Nanobody variants against a Large polyvalent protein associated domain-containing protein from Eubacteriales

Target sequence: MRELLVDTCTGEEEDGTAHSFQYYILVDEMELGGGLSCESYGVKVAGPDGEEASVPNITVSVERIDQLLELLRRNCVSPVTLRDVVLDWL

Starting nanobody (VHH) sequence: QVQLVETGGGLVQPGGSLRLSCTASGFTSDYSLMYWVRQAPGKGLEWLSEIKSRGGTISYADSVKGRFTISRDNAKNTLYLQMNSLQPDDTAVYFCAKAVVDAGDDFTSKTYWGQGTQVTVSS

Predicted complex (target, then binder):
């Protein structure tokens, strides 16, 4: 499974603390049988001090995963909240 | 044991219609994304349409917009694809897929596929 860094978000928390999150597409190869395979896409968010979360294998559509990543980046979604955001997006 | 089964394929003349069904069984999670893809002879997989688990947002590929309609009957655990105005280049094996997220203690995600159903559009 490959990880492609595609965007970042920086900002401040309510207490003035700066943060920086990195947003990745996760790329996996999924086998359907009979020699047929396709790429499958997921998302990952990484933050400071090794904080990270991921949800692999969400969709086979590049367009749909790009839309999810734009949502994550636009809202500066953190590793702590990634999974809740994905569940709401489903 | 989870399973997806596609039905409704067949031979149809250009301009005709078909309705595909995909019946899901054995799934327990409320969080899923269901969608249709197809593979035409000698080509790769093409994503066609998806519907979110709560019956909200529907999306279509440009190649099928206005001709195909995705729908879902949660009581029957069935996904549908109504295909109208079919043309020879719609000939393909059609697959349904279900991406399932289990939000339990061991948060996991996995995609399941049906066996495919053949659609042939020919005079």
């Amino acid at each position: 499974m490959r990880e492609l860094l595609v965007d970042t978000c920086t900002g401040e928390e309510e207490d003035g603390t700066a943060h920086s999150f990195q947003y990745y597409i996760l790329v996996d190869e999924m086998e359907l049988g009979g020699g047929l395979s396709c790429e499958s896409y997921g998302v990952k968010v990484a933050g400071p001090d090794g904080e990270e979360a991921s949800v692999p294998n969400i969709t086979v559509s590049v367009e749909r995963i790009d839309q999810l990543l734009e949502l994550l980046r636009r809202n500066c979604v953190s590793p702590v909240t990634l999974r809740d955001v994905v569940l709401d997006w489903l | 044991q989870v399973q997806l089964v596609e039905t409704g394929g067949g031979l149809v003349q250009p301009g005709g219609s078909l309705r595909l069904s995909c019946t899901a069984s054995g799934f327990t999670s409320d969080y899923s994304l269901m969608y249709w893809v197809r593979q035409a002879p000698g080509k790769g997989l093409e994503w066609l349409s998806e519907i979110k688990s709560r019956g909200g947002t529907i999306s279509y590929a440009d190649s099928v917009k206005g001709r195909f309609t995705i729908s879902r009957d949660n009581a029957k655990n069935t996904l549908y694809l109504q295909m109208n105005s079919l043309q020879p280049d719609d000939t393909a094996v059609y697959f349904c897929a279900k991406a399932v997220v289990d939000a339990g203690d061991d948060f996991t995600s996995k995609t399941y596929w049906g066996q495919g159903t053949q659609v042939t559009v020919s005079s």

The site on the target is largely hydrophobic. Target Met30, Leu32, Leu36 and Cys38 face the nanobody's framework, while the stretch from Val55 to Ser61, nearby Arg64, and the C-terminal residues Arg83, Leu87, Trp89 and Leu90 mostly meet the CDR loops. Numbering is sequential along each chain and follows no antibody scheme. All structures and binding effects here are computed, not measured.

1. The first mutant has isoleucine in place of Phe107, a CDR3 residue that rests against target Val55, Arg83 and Leu87. Predicted binding is reduced, so the starting design stays. The mutant has no reliable modelled pose, but a smaller, branched side chain plausibly cannot span those three residues as the flat ring does.

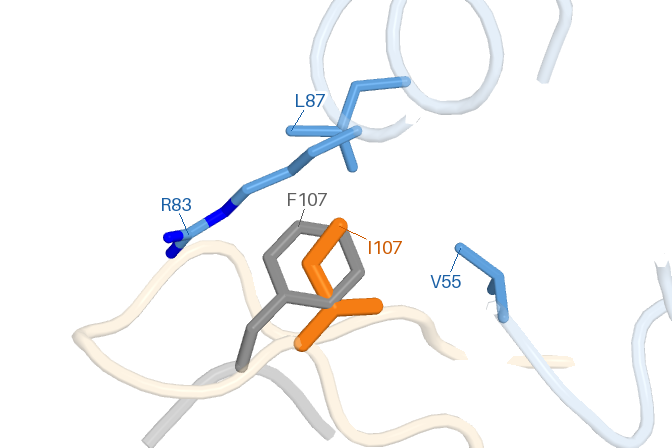
Isoleucine in place of Phe107 near target Val55, Arg83 and Leu87, with the old side chain gray, the new one orange and target residues blue. These views use one predicted model apiece and draw its polar contacts as dashes; the text counts only contacts that most of the models share.

2. Next comes alanine in place of Lys52 in CDR2. The lysine touches target Trp89 and Leu90, hydrogen bonds to the Trp89 backbone and lies near target Arg64. The calculation favors this mutation, and it is carried forward. Alanine keeps only the Leu90 contact; elsewhere, binder Ser59 reaches Arg64 and binder Thr111 loses its hydrogen bond to the backbone of target Asn57. Removing a positive charge beside Arg64 probably outweighs the lost bonds.

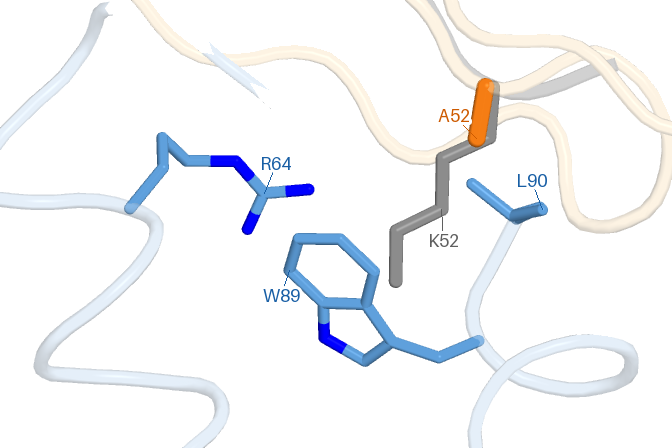
Alanine in place of Lys52, with target Arg64, Trp89 and Leu90.

3. This mutant combines glycine in place of Ala52, serine in place of Thr57 and isoleucine in place of Val101. In CDR2, Ala52 touches target Leu90 and Thr57 grazes target Arg64; in CDR3, Val101 meets target Leu87 and Leu90. Predicted binding is essentially unchanged, and none is kept. Serine hydrogen bonds to Arg64 and isoleucine retains both leucines, but glycine hardly reaches Leu90, and binder Arg54 loses its backbone hydrogen bond to that residue. Gains and losses may cancel.

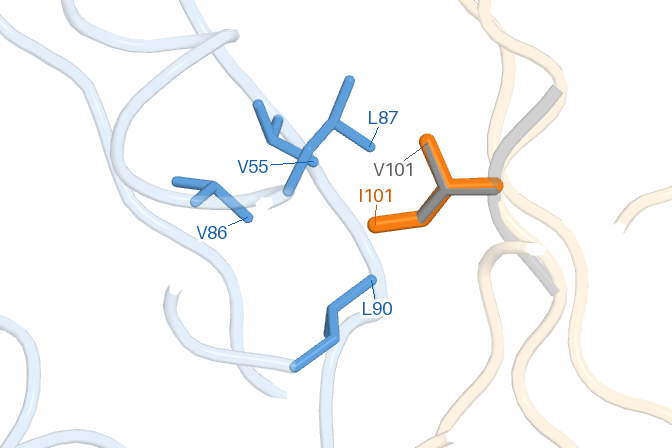
Isoleucine in place of Val101, with target Val55, Val86, Leu87 and Leu90.

4. Threonine goes in place of Gly55, a CDR2 residue that only brushes target Leu90. The change is expected to enhance affinity and joins the best design so far. Threonine lies against target Trp89, and its backbone hydrogen bonds with that of Leu90, which likely gives the loop a better hold on the target's C-terminus.

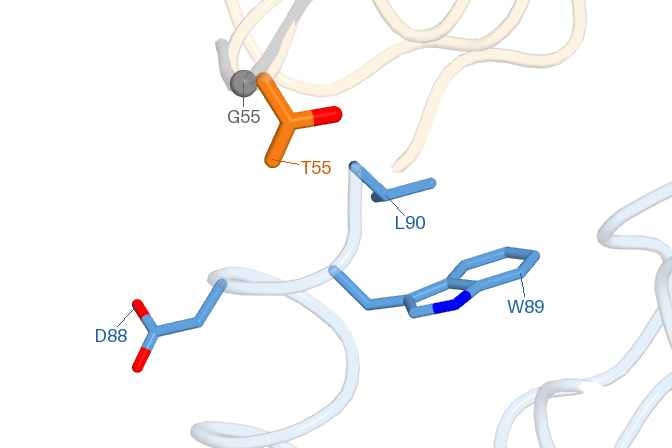
Threonine in place of Gly55, with target Asp88, Trp89 and Leu90.

5. Here the binder has arginine in place of Tyr35 in CDR1, with glycine in place of Ala52 and threonine in place of Ser59 in CDR2. The old residues contact target Val60, Leu90 and Arg64, respectively. Predicted binding is greatly reduced, and the set is dropped. The Val60 and Arg64 contacts persist and binder Tyr31 gains Leu90, but glycine makes only glancing contacts and binder Trp113 loses target Cys38. A positive charge against hydrophobic Val60 is a reasonable suspect, though it is not tested alone.

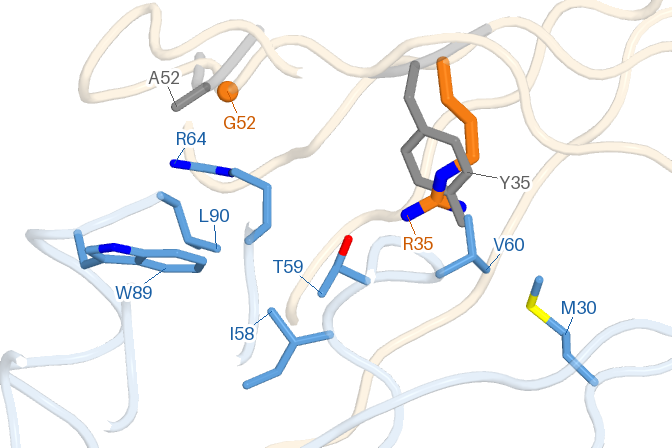
Arginine in place of Tyr35 and glycine in place of Ala52, with target residues including Val60, Arg64 and Leu90.

6. Proline is tried in place of Thr111, which sits in CDR3 against target Met30. The calculation strongly disfavors it, so threonine stays. Proline still touches Met30 and adds target Asn57, so the contacts do not explain the result. Its ring and missing amide hydrogen may disturb the backbone at the base of the loop.

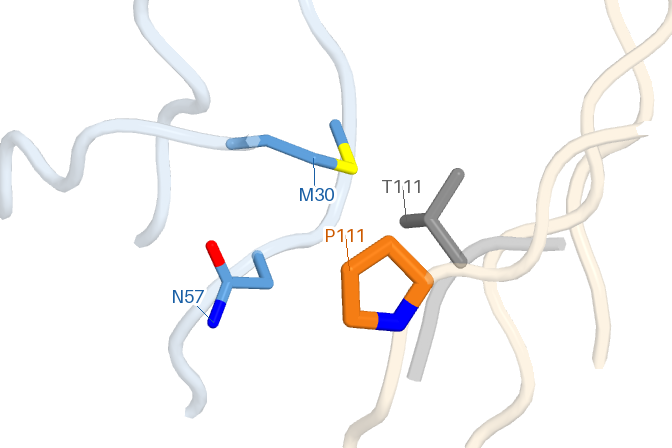
Proline in place of Thr111, with target Met30 and Asn57.

7. Three mutations come together: proline in place of Tyr35, glycine in place of Glu50 and leucine in place of Arg54. Tyr35 touches target Val60. In CDR2, Glu50 forms a salt bridge with target Arg64 and a hydrogen bond with target Thr59, while Arg54 holds target Leu90 through packing and a backbone hydrogen bond. The combination is predicted to diminish binding sharply and is discarded. No dependable pose emerges. Losing the salt bridge or putting proline into a strand could each be responsible.

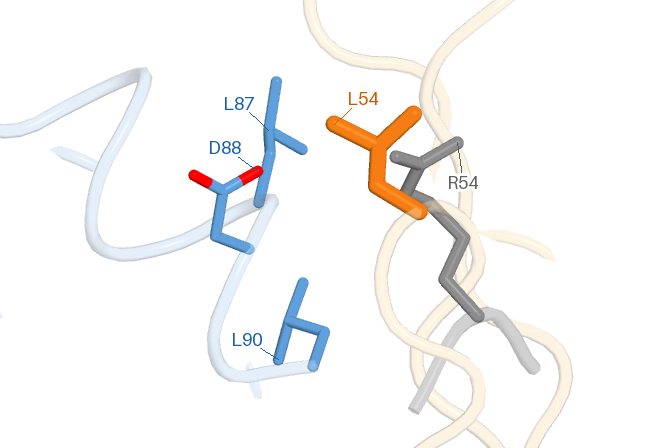
Leucine in place of Arg54, with target Leu87, Asp88 and Leu90.

8. This mutant carries valine in place of Thr55, which touches target Trp89 and shares a backbone hydrogen bond with target Leu90. Predicted binding is about the same, and threonine is retained. Valine preserves both interactions and adds packing against Leu90, while binder Arg54 loses its backbone bond there. The two side chains are similar in shape, which suggests that the hydroxyl is dispensable.

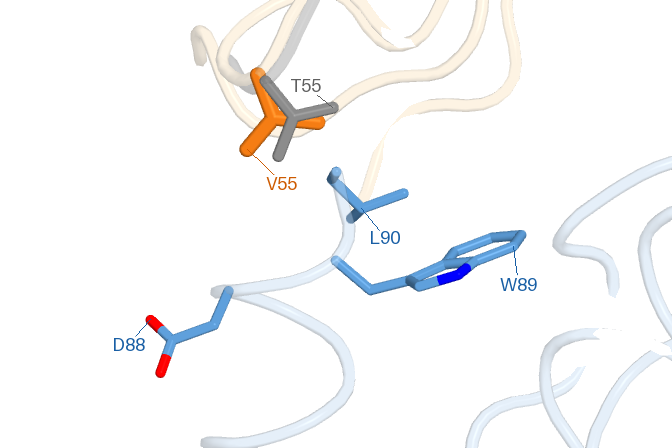
Valine in place of Thr55, with target Asp88, Trp89 and Leu90.

9. CDR1 receives isoleucine in place of Leu33 and histidine in place of Tyr35, and CDR3 receives threonine in place of Ser109. Leu33 touches target Ile58, Trp89 and Leu90, Tyr35 touches target Val60, and Ser109 hydrogen bonds to the backbone of target Pro56. Predicted binding is improved, and all three are carried forward. Isoleucine gives up Ile58, histidine adds target Thr59, and threonine keeps the hydrogen bond while also leaning on Pro56. Binder Tyr31 and Thr55 gain packing against Leu90, binder Thr57 replaces binder Trp47 against target Arg64, and binder Val101 loses target Leu87. A closer overall fit seems likely, but no single mutation can take the credit.

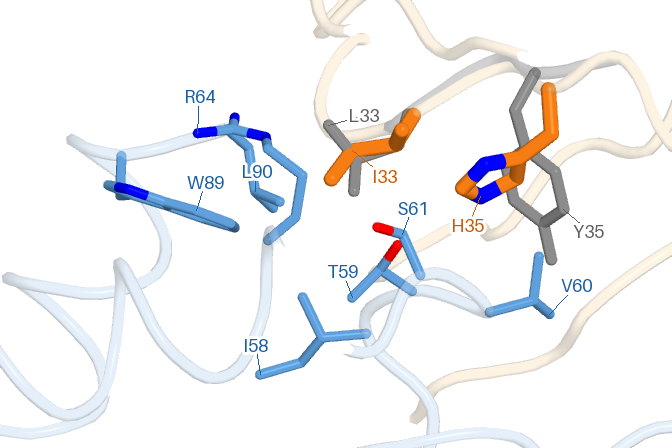
Isoleucine in place of Leu33 and histidine in place of Tyr35, with target residues including Ile58, Thr59, Val60, Trp89 and Leu90.

10. Tyrosine goes in place of Ser59, which lies against target Arg64. This is expected to reduce affinity, so serine stays. Tyrosine keeps Arg64 and both touches and hydrogen bonds to target Gln67, but binder Thr55 loses its packing against target Trp89 and Leu90. The bulky ring may shift CDR2 away from contacts worth more than the new ones.

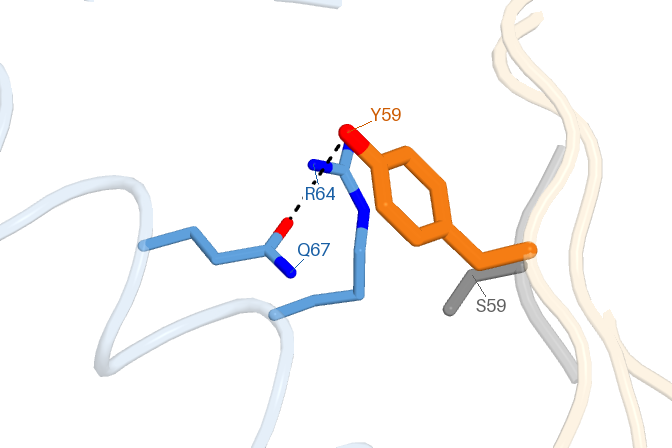
Tyrosine in place of Ser59, with target Arg64 and Gln67.

11. The next mutant has glutamate in place of Ala52, valine in place of Ala103 and isoleucine in place of Phe107. Ala52 contacts target Leu90, Ala103 in CDR3 contacts target Leu87, and Phe107 spans target Val55, Arg83 and Leu87. It is heavily disfavored by the calculation and set aside. The complex cannot be modelled with confidence. Isoleucine at 107 is already unfavorable alone in mutant 1, and crowding at the two alanine sites may add to the cost.

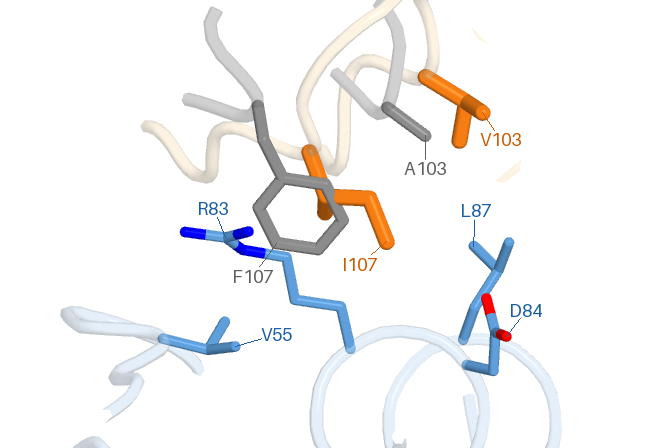
Isoleucine in place of Phe107 and valine in place of Ala103, with target Val55, Arg83, Asp84 and Leu87.

12. Isoleucine in place of Thr57 is combined with aspartate in place of Phe107 and tyrosine in place of Thr109. Thr57 touches target Arg64, Phe107 covers target Val55, Arg83 and Leu87, and Thr109 touches and hydrogen bonds to target Pro56. Predicted binding falls steeply, and nothing is kept. Isoleucine scarcely reaches Arg64, and aspartate finds no lasting partner. Tyrosine touches Val55 and Pro56, trading the Pro56 bond for one from its backbone to target Asn57. Binder Asp102 gains a salt bridge with Arg83 and binder Val101 meets target Ile58, but binder Ala103 and Trp113 lose target Leu87 and Met30, respectively. The missing phenylalanine ring is a likely contributor.

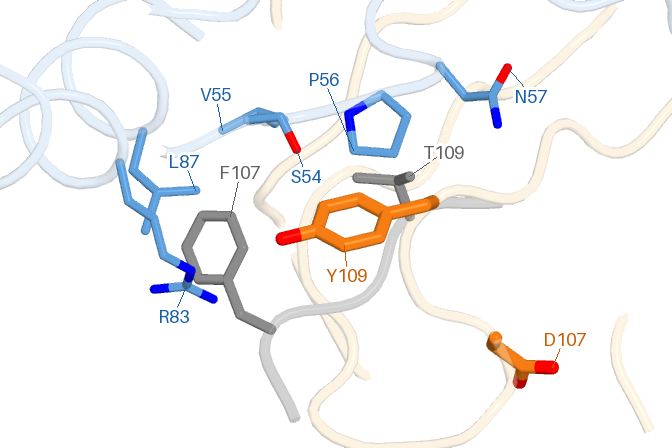
Tyrosine in place of Thr109 and aspartate in place of Phe107, with target residues including Val55, Pro56, Asn57, Arg83 and Leu87.

13. Alanine is tried in place of Thr109, which rests on target Pro56 and hydrogen bonds to its backbone. The mutation is predicted to diminish binding, so threonine remains. Alanine loses both interactions and touches target Asn57 instead, suggesting that the hold on Pro56 matters.

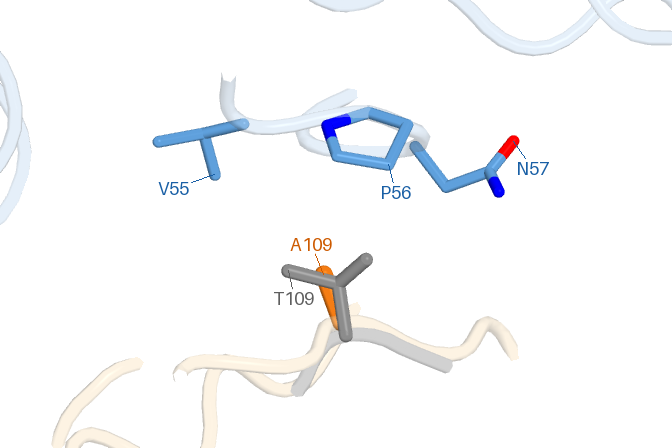
Alanine in place of Thr109, with target Val55, Pro56 and Asn57.

14. Isoleucine in place of Val101 now appears alone. In the best design so far, this valine touches target Leu90. Predicted binding is effectively unchanged, and valine stays. Isoleucine reaches target Leu87 as well, perhaps adding little because binder Tyr31, Ala103 and Phe107 already cover it.

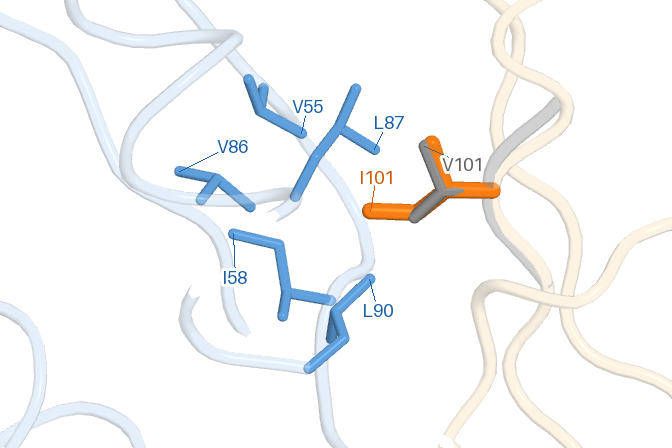
Isoleucine in place of Val101, with target Val55, Ile58, Val86, Leu87 and Leu90.

15. This mutant has threonine in place of Glu50 and glutamate in place of both Thr57 and Phe107. Glu50 pairs with target Arg64 and hydrogen bonds to target Thr59, Thr57 also touches Arg64, and Phe107 lies on target Val55, Arg83 and Leu87. The set is expected to reduce affinity greatly and is not adopted. There is no trustworthy pose to inspect. The new glutamates presumably cannot make up for the original salt bridge and the aromatic packing, even with target arginines nearby.

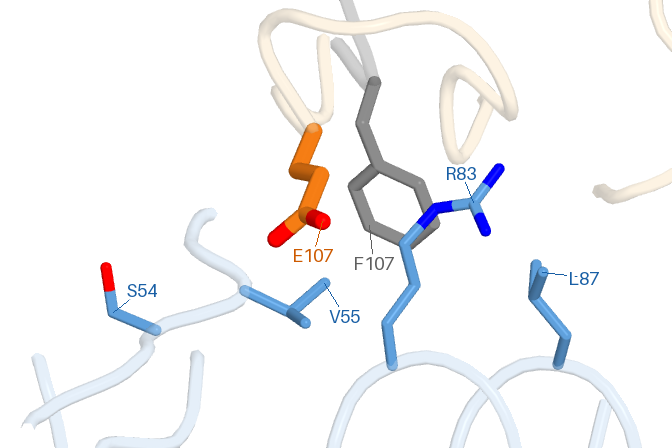
Glutamate in place of Phe107, with target Ser54, Val55, Arg83 and Leu87.

16. Serine in place of Thr55 comes with leucine in place of Phe107 and arginine in place of Thr109. On the target, the first old residue contacts Trp89 and Leu90, the second Val55, Arg83 and Leu87, and the third Pro56. Predicted binding is much reduced, and the best design so far stands. The modelled pose is too uncertain to give contacts. Less packing at binder positions 55 and 107, or a long, charged side chain at 109, could all contribute.

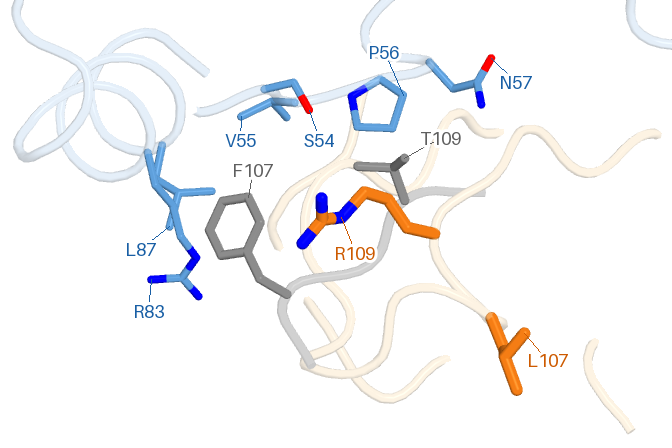
Arginine in place of Thr109 and leucine in place of Phe107, with target residues including Val55, Pro56, Arg83 and Leu87.

The best design overall is mutant 9, whose predicted binding is greatly improved over the start and whose interface is modelled with confidence. It has isoleucine in place of Leu33, histidine in place of Tyr35, alanine in place of Lys52, threonine in place of Gly55 and threonine in place of Ser109.

Final sequence: QVQLVETGGGLVQPGGSLRLSCTASGFTSDYSIMHWVRQAPGKGLEWLSEIASRTGTISYADSVKGRFTISRDNAKNTLYLQMNSLQPDDTAVYFCAKAVVDAGDDFTTKTYWGQGTQVTVSS

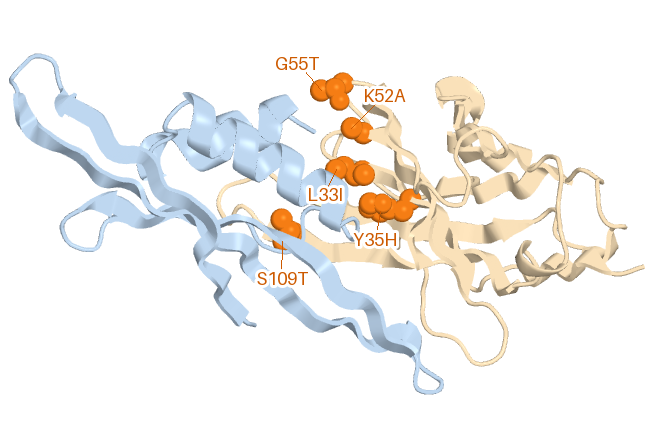
The whole final complex, with the target pale blue, the binder pale orange and the side chains that differ from the start as orange spheres.

For this target, the predictions favor hydrophobic cover over its Leu87, Trp89 and Leu90, supplied by binder Tyr31, Ile33, Ala52, Ala103, threonine or valine at 55, and valine or isoleucine at 101. They also favor the aromatic binder Phe107 across target Val55, Arg83 and Leu87. Every mutant lacking it fares worse, although only isoleucine is tested alone. Binder framework residues Gln39, Leu45, Trp47, Phe95 and Trp113 cover the patch around target Leu32, Leu36, Cys38 and Val60, but are never varied.

Around target Arg64, the calculation prefers an acidic binder Glu50 with small, neutral neighbors at 52, 57 and 59. Along the target's Pro56 to Val60 stretch, it favors a small hydrogen bond donor at binder 109 and accommodates histidine at binder 35. The predictions argue against lysine at 52, tyrosine at 59, alanine at 109 and proline at 111 in the binder and, less certainly because they come only in combinations, against arginine or proline at 35 and the loss of Glu50.